Substitutions at the interface between an antibody Fv and EthD

The target was the EthD protein from Micrococcales, possibly a single domain of it: MDHASTGLLIVTTTPAPGVSEPDFHRWYDEVHVPELRQRVPGIESVERYRGSDAEHPTRFVAVYRISRPANDVLADMRTPGVPGAAAFVDVAAHPPVIAGFDAIG

The starting Fv, numbered sequentially along each chain, was: VH: QVQLKQSGAELMKPGASVKISCKATGYSINVHPMEWVKQRPGHGLEWIGEIILMMNEINYNEKFKGKATLTADTSSNTAYMQLSSLTSEDSAVYYCARGKTDEDHPLVPLGMDFWGQGTSVTVSS VL: DIQLTQSPASLSASVGETVTITCRASGNAGKWLAWYQQKQGKSPQLLVYNADTLEDGVPSRFSGSGSGTQYSLKINSLQPEDFGNYYCQHLSPRTYTFGGGTKLELK

Folding the sequences together gives this model.
Amino acid sequence: MDHASTGLLIVTTTPAPGVSEPDFHRWYDEVHVPELRQRVPGIESVERYRGSDAEHPTRFVAVYRISRPANDVLADMRTPGVPGAAAFVDVAAHPPVIAGFDAIG
Amino acid sequence: QVQLKQSGAELMKPGASVKISCKATGYSINVHPMEWVKQRPGHGLEWIGEIILMMNEINYNEKFKGKATLTADTSSNTAYMQLSSLTSEDSAVYYCARGKTDEDHPLVPLGMDFWGQGTSVTVSS
Amino acid sequence: DIQLTQSPASLSASVGETVTITCRASGNAGKWLAWYQQKQGKSPQLLVYNADTLEDGVPSRFSGSGSGTQYSLKINSLQPEDFGNYYCQHLSPRTYTFGGGTKLELK
């Protein structure tokens, strides 16, 4: 357990139309997460989950454990990163949903 | 195509509250931030704040905290701004505008690419 | 927060002239600088974003440039429809700031 963690980001995404799940996960884990961790200070770890709702079979969640206030991490995510997300993530019909949480206490 | 239609002009008494609507067509308000801007006669543009449904976030210009309240109703694809405790300083045209983003960086603010027609609020003195 | 100072506050020019409007930032604004046009009685319209990228549908006689603290909007060969007000804007993650505006009038 990372004792430096002071909060979470919970990010829900859907692969872009026509992107296979293996390709989406490879991009997410090997390209997207490393780029975010380089650009956005305070991302300590990322765990990934598949949605359990059978009516949304391609909805995925990334849980980022963070060591800075959630609002500061979110602000840094609003800076430009490397190109390529539009090839893998649906940003139109099922856009990402991002929520930040600070630890209580 | 993309349009933002705002509610009509309002004549208000001091101390009252007003709620301005901004209905979006041609896109989902879940995909782009909604921005709000004030323009007094003979003055420039002043950013009030934004609601970013993708991030579940509302940001206000410090000058408008406590004055403006931003909300949205995704089922009607409509954003709202409420102005409270009106004074003559609140007499202005108010715009909603769509926050421009690009597909590779959907969170990065680039500007305001579509604007509503404006809502005139007049507060009697 | 970054403050923006536009120059000049007003400008008279004739059709066919080339004009330049400037926007000075109180700190490094990077690429996060936009320009708007507001014609009399109309809503603002986006002209330029990312300091130098022209919005789709905007005539090529408009161009933006600059970096750091100094930014410019240039309008080549003014047309009658170009008279009105021009605003720069800086966009940071939580705070957007408009310049004071420049009124472009027919001489």
């Amino acid at each position: 357990m990372d004792h430096a963690s002071t909060g979470l980001l919970i990010v829900t995404t859907t692969p872009a139309p026509g992107v296979s799940e293996p390709d989406f996960h490879r991009w997410y884990d090997e390209v997207h997460v490393p780029e975010l961790r380089q650009r956005v200070p305070g991302i300590e770890s990322v765990e990934r989950y598949r949605g359990s709702d059978a009516e949304h079979p391609t909805r995925f969640v990334a849980v980022y454990r963070i060591s800075r206030p959630a609002n500061d991490v979110l602000a840094d995510m609003r800076t430009p990163g490397v190109p390529g997300a539009a090839a893998f993530v649906d940003v139109a019909a099922h856009p990402p949903v991002i929520a930040g949480f600070d630890a209580i206490g | 195509q993309v349009q933002l239609k705002q509610s009509g002009a309002e004549l208000m008494k001091p101390g009252a509250s007003v709620k301005i609507s901004c209905k979006a067509t041609g896109y989902s308000i879940n995909v782009h931030p909604m921005e709000w801007v004030k323009q007094r006669p003979g003055h420039g543009l002043e950013w009030i704040g934004e609601i970013i449904l993708m991030m579940n976030e509302i940001n206000y210009n410090e000058k408008f905290k406590g004055k403006a309240t931003l909300t949205a109703d995704t089922s009607s694809n409509t954003a709202y701004m409420q102005l409270s405790s009106l004074t003559s300083e609140d007499s202005a045209v108010y715009y909603c505008a769509r926050g421009k983003t690009d597909e590779d960086h959907p969170l990065v603010p680039l500007g305001m690419d579509f604007w509503g027609q404006g809502t005139s609020v007049t507060v009697s003195s | 927060d970054i403050q923006l100072t536009q120059s000049p506050a007003s400008l008279s020019a004739s059709v066919g002239e080339t004009v330049t409007i400037t926007c000075r930032a109180s700190g490094n604004a990077g690429k996060w600088l936009a320009w708007y046009q507001q014609k009399q009685g109309k809503s603002p319209q986006l002209l330029v974003y990312n300091a130098d990228t022209l919005e789709d549908g905007v005539p090529s006689r408009f161009s933006g440039s600059g970096s750091g603290t100094q930014y410019s909007l240039k309008i080549n060969s003014l047309q009658p429809e170009d008279f009105g007000n021009y605003y720069c804007q800086h966009l940071s993650p939580r705070t957007y700031t408009f310049g004071g505006g420049t009124k472009l009038e027919l001489k």

All structures and outcomes reported here were computed predictions rather than measurements.

(1) The first design carried heavy Val31Phe in CDR-H1, where the valine lay against target Ala92 and Pro95. Predicted binding was far weaker, and the starting Fv remained the working design. The complex could not be modelled reliably, so crowding by the aromatic ring was only a possible explanation.

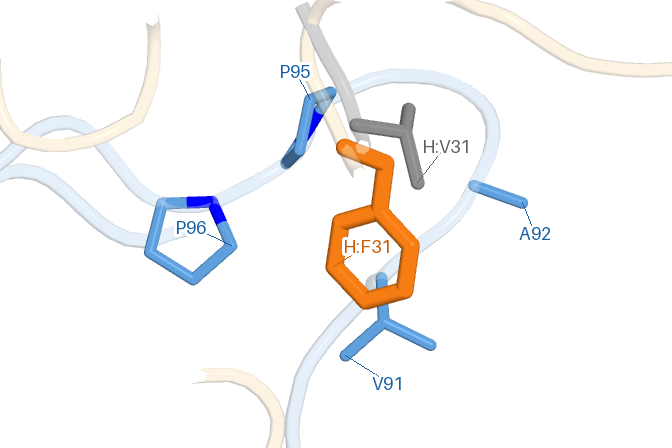
Heavy Val31Phe beside target Ala92 and Pro95, with the old side chain in gray, the new one in orange and target residues in blue. These views use one predicted model apiece and draw its polar contacts as dashes; the text counts only contacts that most of the models share.

(2) Heavy His105Asn replaced a CDR-H3 histidine that touched target Pro80 and Gly81 and hydrogen-bonded to the Gly81 backbone. This design was superior by the score and became the working design. The asparagine bonded to the backbone of target Met77 and Thr79, while light Arg94 gained a salt bridge to target Asp72 and contact with Ala75. A compact amide may have suited this stretch of backbone better than the ring.

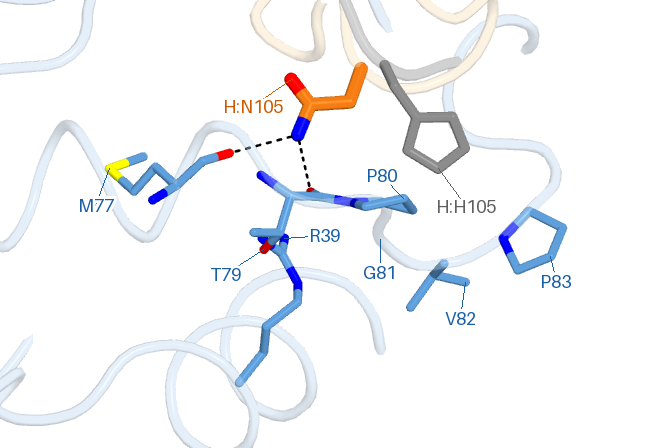
Heavy His105Asn with target Met77, Thr79, Pro80 and Gly81.

(3) Heavy Asp104Met altered a CDR-H3 aspartate that rested on target Pro83 and Gly84 and hydrogen-bonded to the backbone of Gly84, Ala85 and Ala86. The substitution was expected to reduce affinity sharply and was discarded. Methionine kept only the Pro83 contact, and apparently offered nothing to replace the carboxylate's bonds.

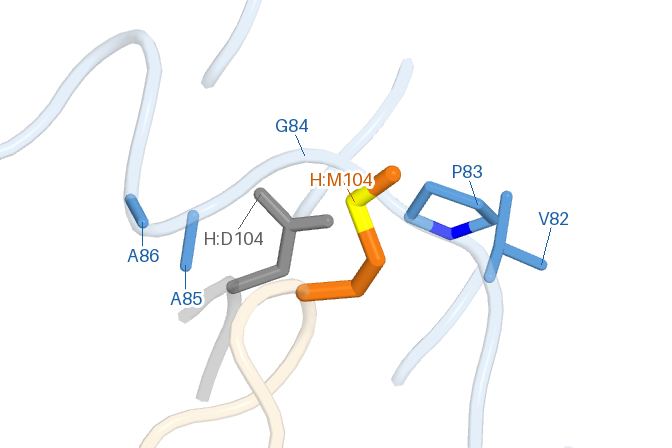
Heavy Asp104Met with target Pro83, Gly84, Ala85 and Ala86.

(4) In heavy Pro109Leu, the residue exchanged was a CDR-H3 proline lying against target Arg78. The design was inferior by the score and was not kept. Leucine made no consistent target contact. Heavy Asp104 and Asn105 rearranged their bonds to the target backbone, and heavy Val108 lost target Thr79, suggesting that the rigid proline had helped to shape the loop.

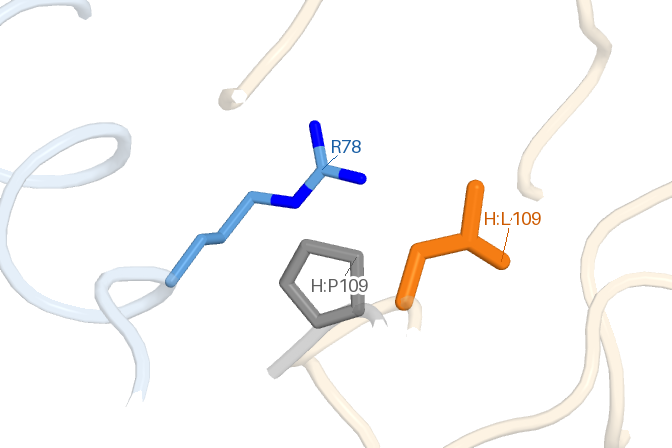
Heavy Pro109Leu with target Arg78.

(5) Heavy Val31Leu lengthened a side chain that, in the working design, only grazed target Val91, Ala92 and Pro95. It was predicted to be advantageous and was carried forward with heavy Asn105. Leucine settled against Ala92 and Pro95, perhaps because its extra reach closed a gap without the rigid bulk of phenylalanine. Heavy Asn56 also gained a hydrogen bond to the backbone of target Ile98, while light Arg94 lost one to target Asn71.

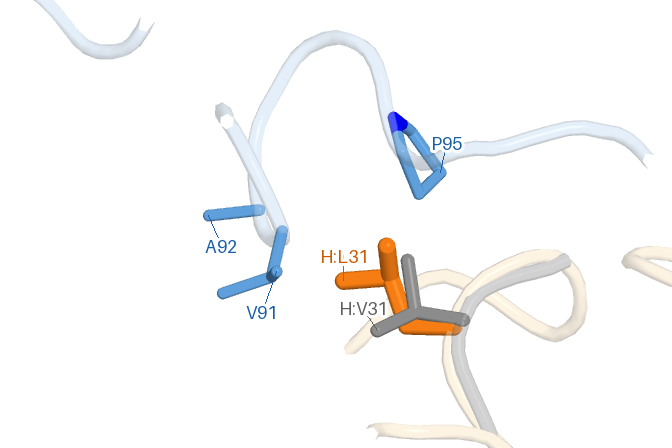
Heavy Val31Leu with target Val91, Ala92 and Pro95.

(6) Heavy Pro109Glu put an acid in place of the proline that contacted target Arg78. Predicted binding was much weaker, so proline stayed. Glutamate scarcely reached Arg78, which lost its salt bridge to heavy Glu50 and its bond to the heavy Leu107 backbone. Arg78 paired with heavy Glu57 instead and lay near the like charge of light Arg94. Removing the proline or adding the charge seemed to have disrupted an established network.

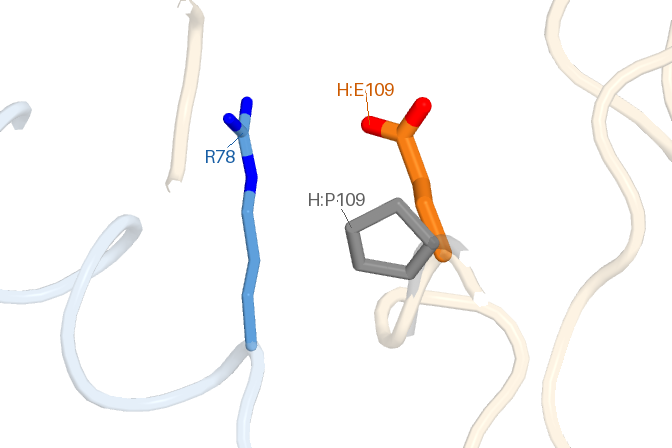
Heavy Pro109Glu with target Arg78.

(7) Light Trp32Glu exchanged the CDR-L1 tryptophan resting on target Pro80. This was predicted to be severely damaging and was rejected. Glutamate still touched Pro80, but heavy Asn56 lost its bond to target Ile98, heavy Asp104 left target Pro83, and the CDR-H3 hydrogen bonds shifted. Although aromatic rings pack well against proline, the penalty may have depended on these indirect changes.

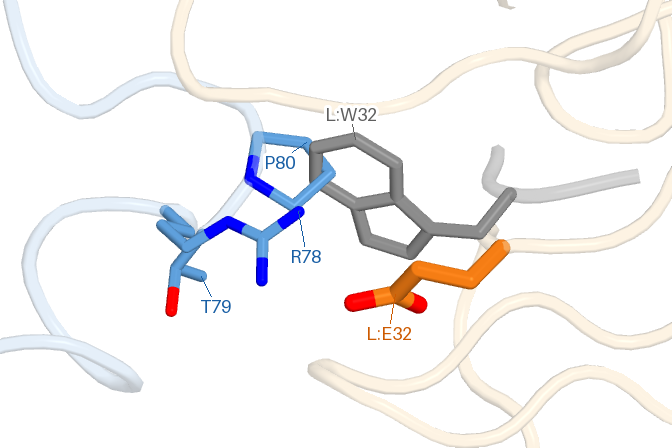
Light Trp32Glu with target Arg78, Thr79 and Pro80.

(8) Heavy Glu50Lys + heavy Leu107Phe changed two partners of target Arg78. Glu50 formed a salt bridge with it, while Leu107 bonded to it through the main chain and lay against target Met77, Arg78 and Ile98. The pair was far inferior by the score and was dropped. No dependable binding geometry emerged. Repulsion between lysine and arginine was plausible, as was crowding by phenylalanine, but their effects could not be separated.

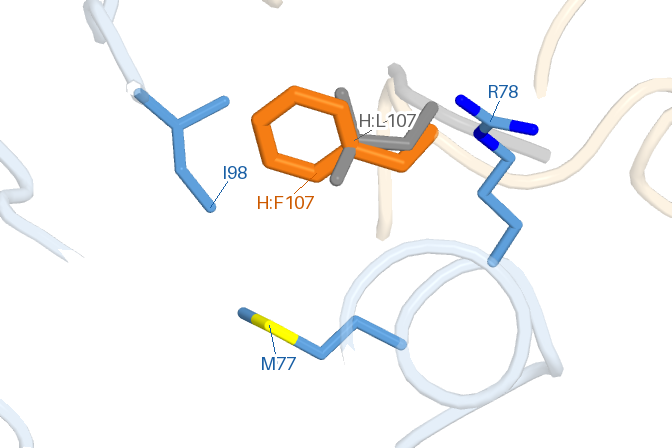
Heavy Leu107Phe with target Met77, Arg78 and Ile98.

(9) The next design carried heavy Met54Phe + light Arg94Val. The CDR-H2 methionine touched target Pro96 and shared a backbone hydrogen bond with Ile98; the CDR-L3 arginine formed a salt bridge with target Asp72 and contacted Ala75. Together the substitutions were expected to reduce affinity greatly, and neither was retained. Phenylalanine preserved the backbone bond but lost Pro96, while valine lost the salt bridge and only brushed Ala75. Either change, or both, could have been responsible.

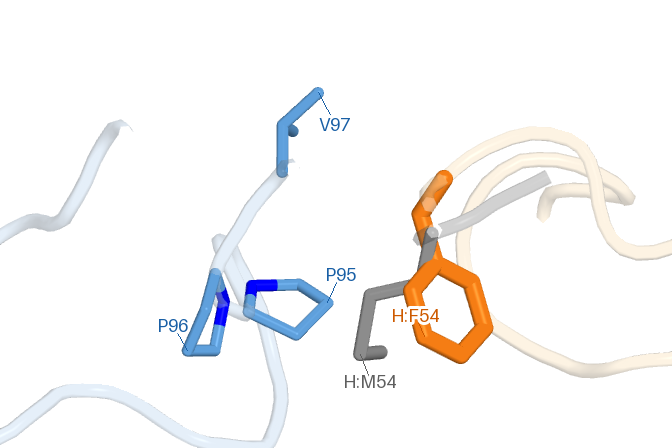
Heavy Met54Phe with target Pro95, Pro96 and Val97.

(10) Light Tyr96Asp replaced a CDR-L3 tyrosine that hydrogen-bonded to target Arg78. Predicted binding was about the same, and the working design stood. Despite its complementary charge, aspartate found no lasting target contact, which implied that the tyrosine's bond was dispensable.

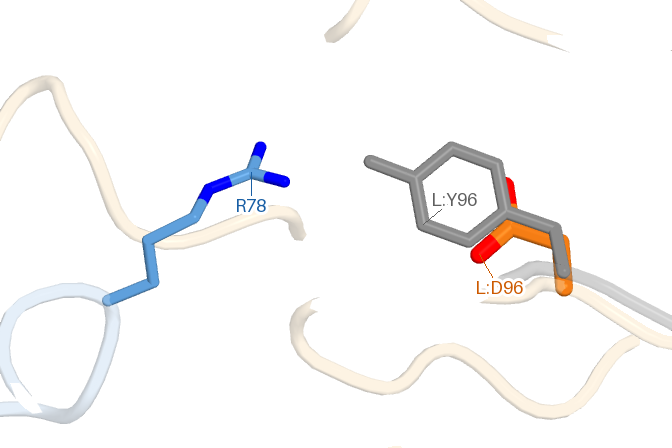
Light Tyr96Asp with target Arg78.

(11) Heavy Glu57Phe altered a CDR-H2 glutamate in marginal contact with target Asn71 and Leu74. It was predicted to be tolerated, without benefit, and was not adopted. The ring lay against Asn71, a contact that apparently added little by itself.

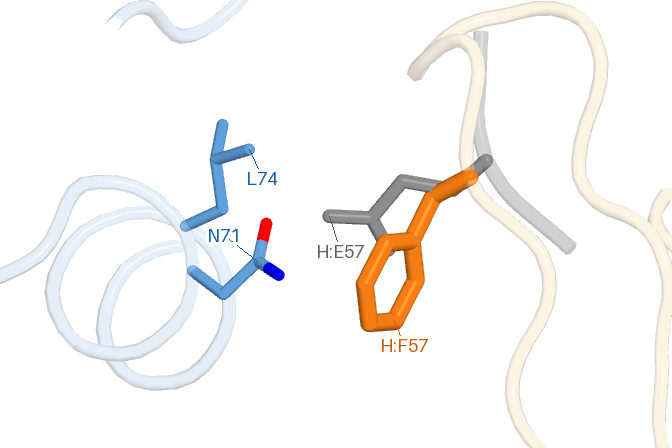
Heavy Glu57Phe with target Asn71 and Leu74.

(12) Heavy Glu57Ile + heavy Asp104Arg changed the same glutamate along with the aspartate bonded to the backbone of target Gly84, Ala85 and Ala86. By the score, the result was comparable to the working design, which was kept. Both new side chains merely skimmed the target. Heavy Asn105 lost its bonds to target Met77 and Thr79, while light Arg94 regained its bond to target Asn71. The contacts did not explain why this pair fared so differently from heavy Asp104Met.

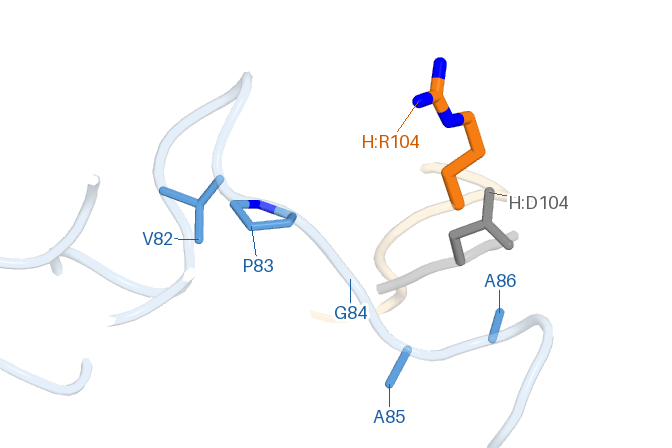
Heavy Asp104Arg with target Gly84, Ala85 and Ala86.

(13) Heavy Glu57Leu + heavy Pro106Phe replaced the glutamate near target Asn71 and Leu74 and a CDR-H3 proline that touched target Val91. Predicted binding was stronger, and both substitutions entered the working design. Leucine packed against Asn71 and Leu74, phenylalanine spanned target Ala85, Ala86, Val91 and Pro96, and heavy Ile52 met target Arg78. The broader nonpolar contact probably outweighed the loss of the hydrogen bonds from heavy Asp104 to the target backbone, although neither substitution was tested alone.

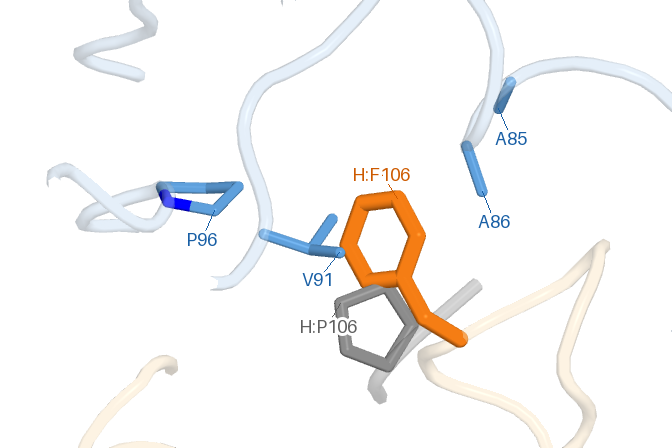
Heavy Pro106Phe with target Ala85, Ala86, Val91 and Pro96.

(14) Heavy Leu31Gln placed an amide where leucine now contacted only target Pro95. Affinity was expected to be essentially unchanged, and leucine was retained. Glutamine hydrogen-bonded to the backbone of target Ala92, possibly compensating for the lost packing.

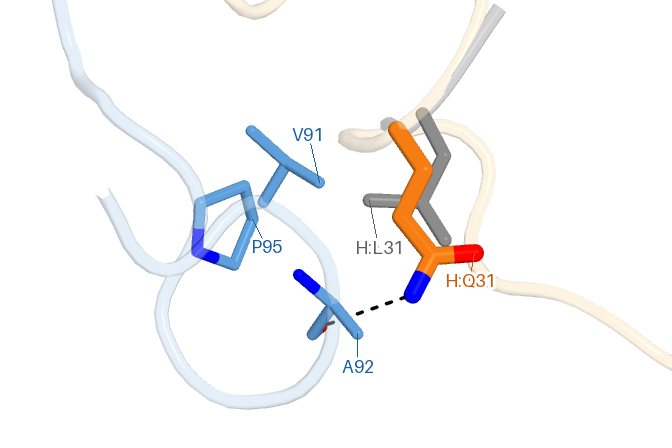
Heavy Leu31Gln with target Val91, Ala92 and Pro95.

(15) Heavy Leu31Val restored the starting residue in place of the leucine on target Pro95. The reversion was neutral by the score and was not carried forward. Valine also reached Pro95, although heavy Leu57 lost contact with target Leu74. The earlier advantage of leucine at heavy position 31 therefore seemed to depend on the surrounding interface.

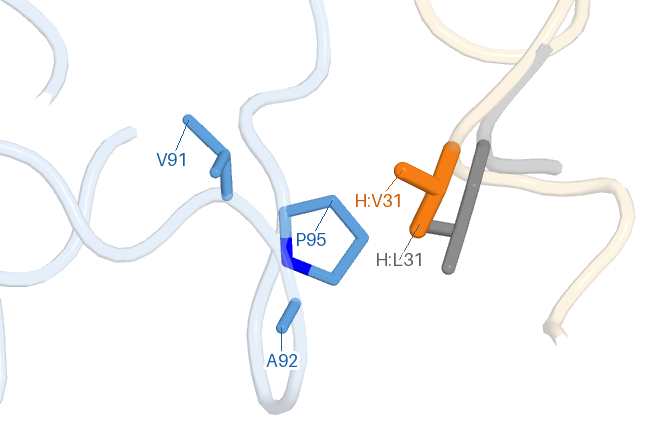
Heavy Leu31Val with target Val91, Ala92 and Pro95.

(16) Light Trp32Glu was applied to the current working design, in which tryptophan still lay on target Pro80. This time it was predicted to be tolerated, with no gain, and tryptophan stayed. Glutamate maintained the Pro80 contact, heavy Asp104 gained bonds to the backbone of target Gly84 and Ala86, and heavy Leu57 lost target Leu74. The heavy Leu57 and Phe106 pair, absent in design 7, may have reduced the reliance on tryptophan.

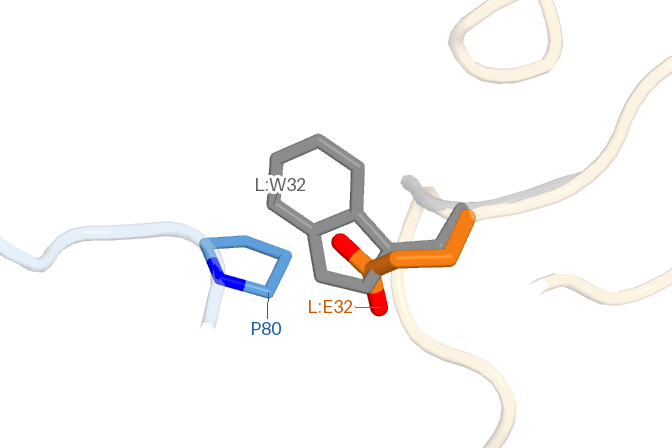
Light Trp32Glu with target Pro80.

(17) Light Tyr96Phe removed the hydroxyl that hydrogen-bonded to target Arg78. Predicted binding hardly changed, leaving the working design in place. Phenylalanine made no persistent target contact, and heavy Phe106 lost target Ala86. As in design 10, the tyrosine's bond appeared to contribute little.

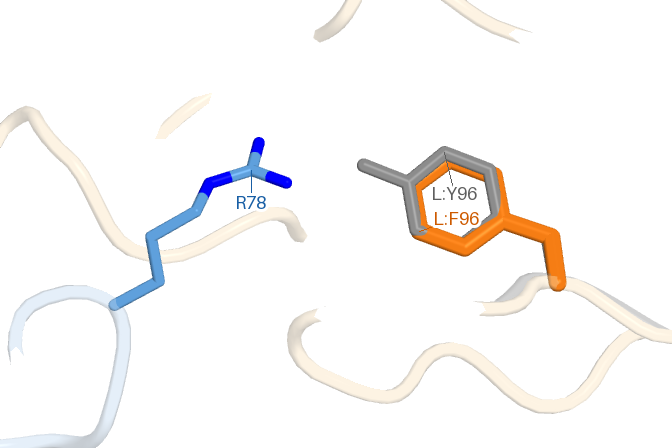
Light Tyr96Phe with target Arg78.

Design 13 was the best overall, carrying heavy Val31Leu + Glu57Leu + His105Asn + Pro106Phe with an unchanged light chain. Its interface was modelled with confidence, and its predicted binding was far stronger than that of the starting Fv.

Its sequence was: VH: QVQLKQSGAELMKPGASVKISCKATGYSINLHPMEWVKQRPGHGLEWIGEIILMMNLINYNEKFKGKATLTADTSSNTAYMQLSSLTSEDSAVYYCARGKTDEDNFLVPLGMDFWGQGTSVTVSS VL: DIQLTQSPASLSASVGETVTITCRASGNAGKWLAWYQQKQGKSPQLLVYNADTLEDGVPSRFSGSGSGTQYSLKINSLQPEDFGNYYCQHLSPRTYTFGGGTKLELK

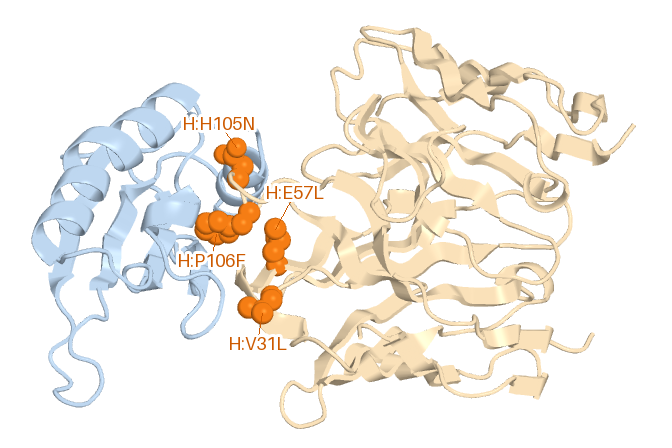
The final complex, with the target in pale blue, the binder in pale orange and the side chains that differ from the start as orange spheres.

The predictions favored a binder that enclosed target Arg78, with an acid at heavy 50, nonpolar side chains at heavy 52, 55 and 107, and proline at heavy 109. They also favored a small amide at heavy 105, whose backbone partner in the final model was target Gly81, and the combination of leucine at heavy 57 with an aromatic ring at heavy 106, covering target Leu74 and the patch around Val91. Heavy Met54 on target Pro96 and light Arg94 opposite target Asp72 appeared worth preserving, though they were changed only together.

Light 96 was permissive, and heavy 31 accepted leucine, valine or glutamine in the final setting. Tryptophan at light 32 and aspartate at heavy 104 were the safer choices, although their importance varied with context. The predictions disfavored phenylalanine at heavy 31, methionine at heavy 104, either replacement of heavy Pro109, and a charge reversal combined with added bulk beside target Arg78.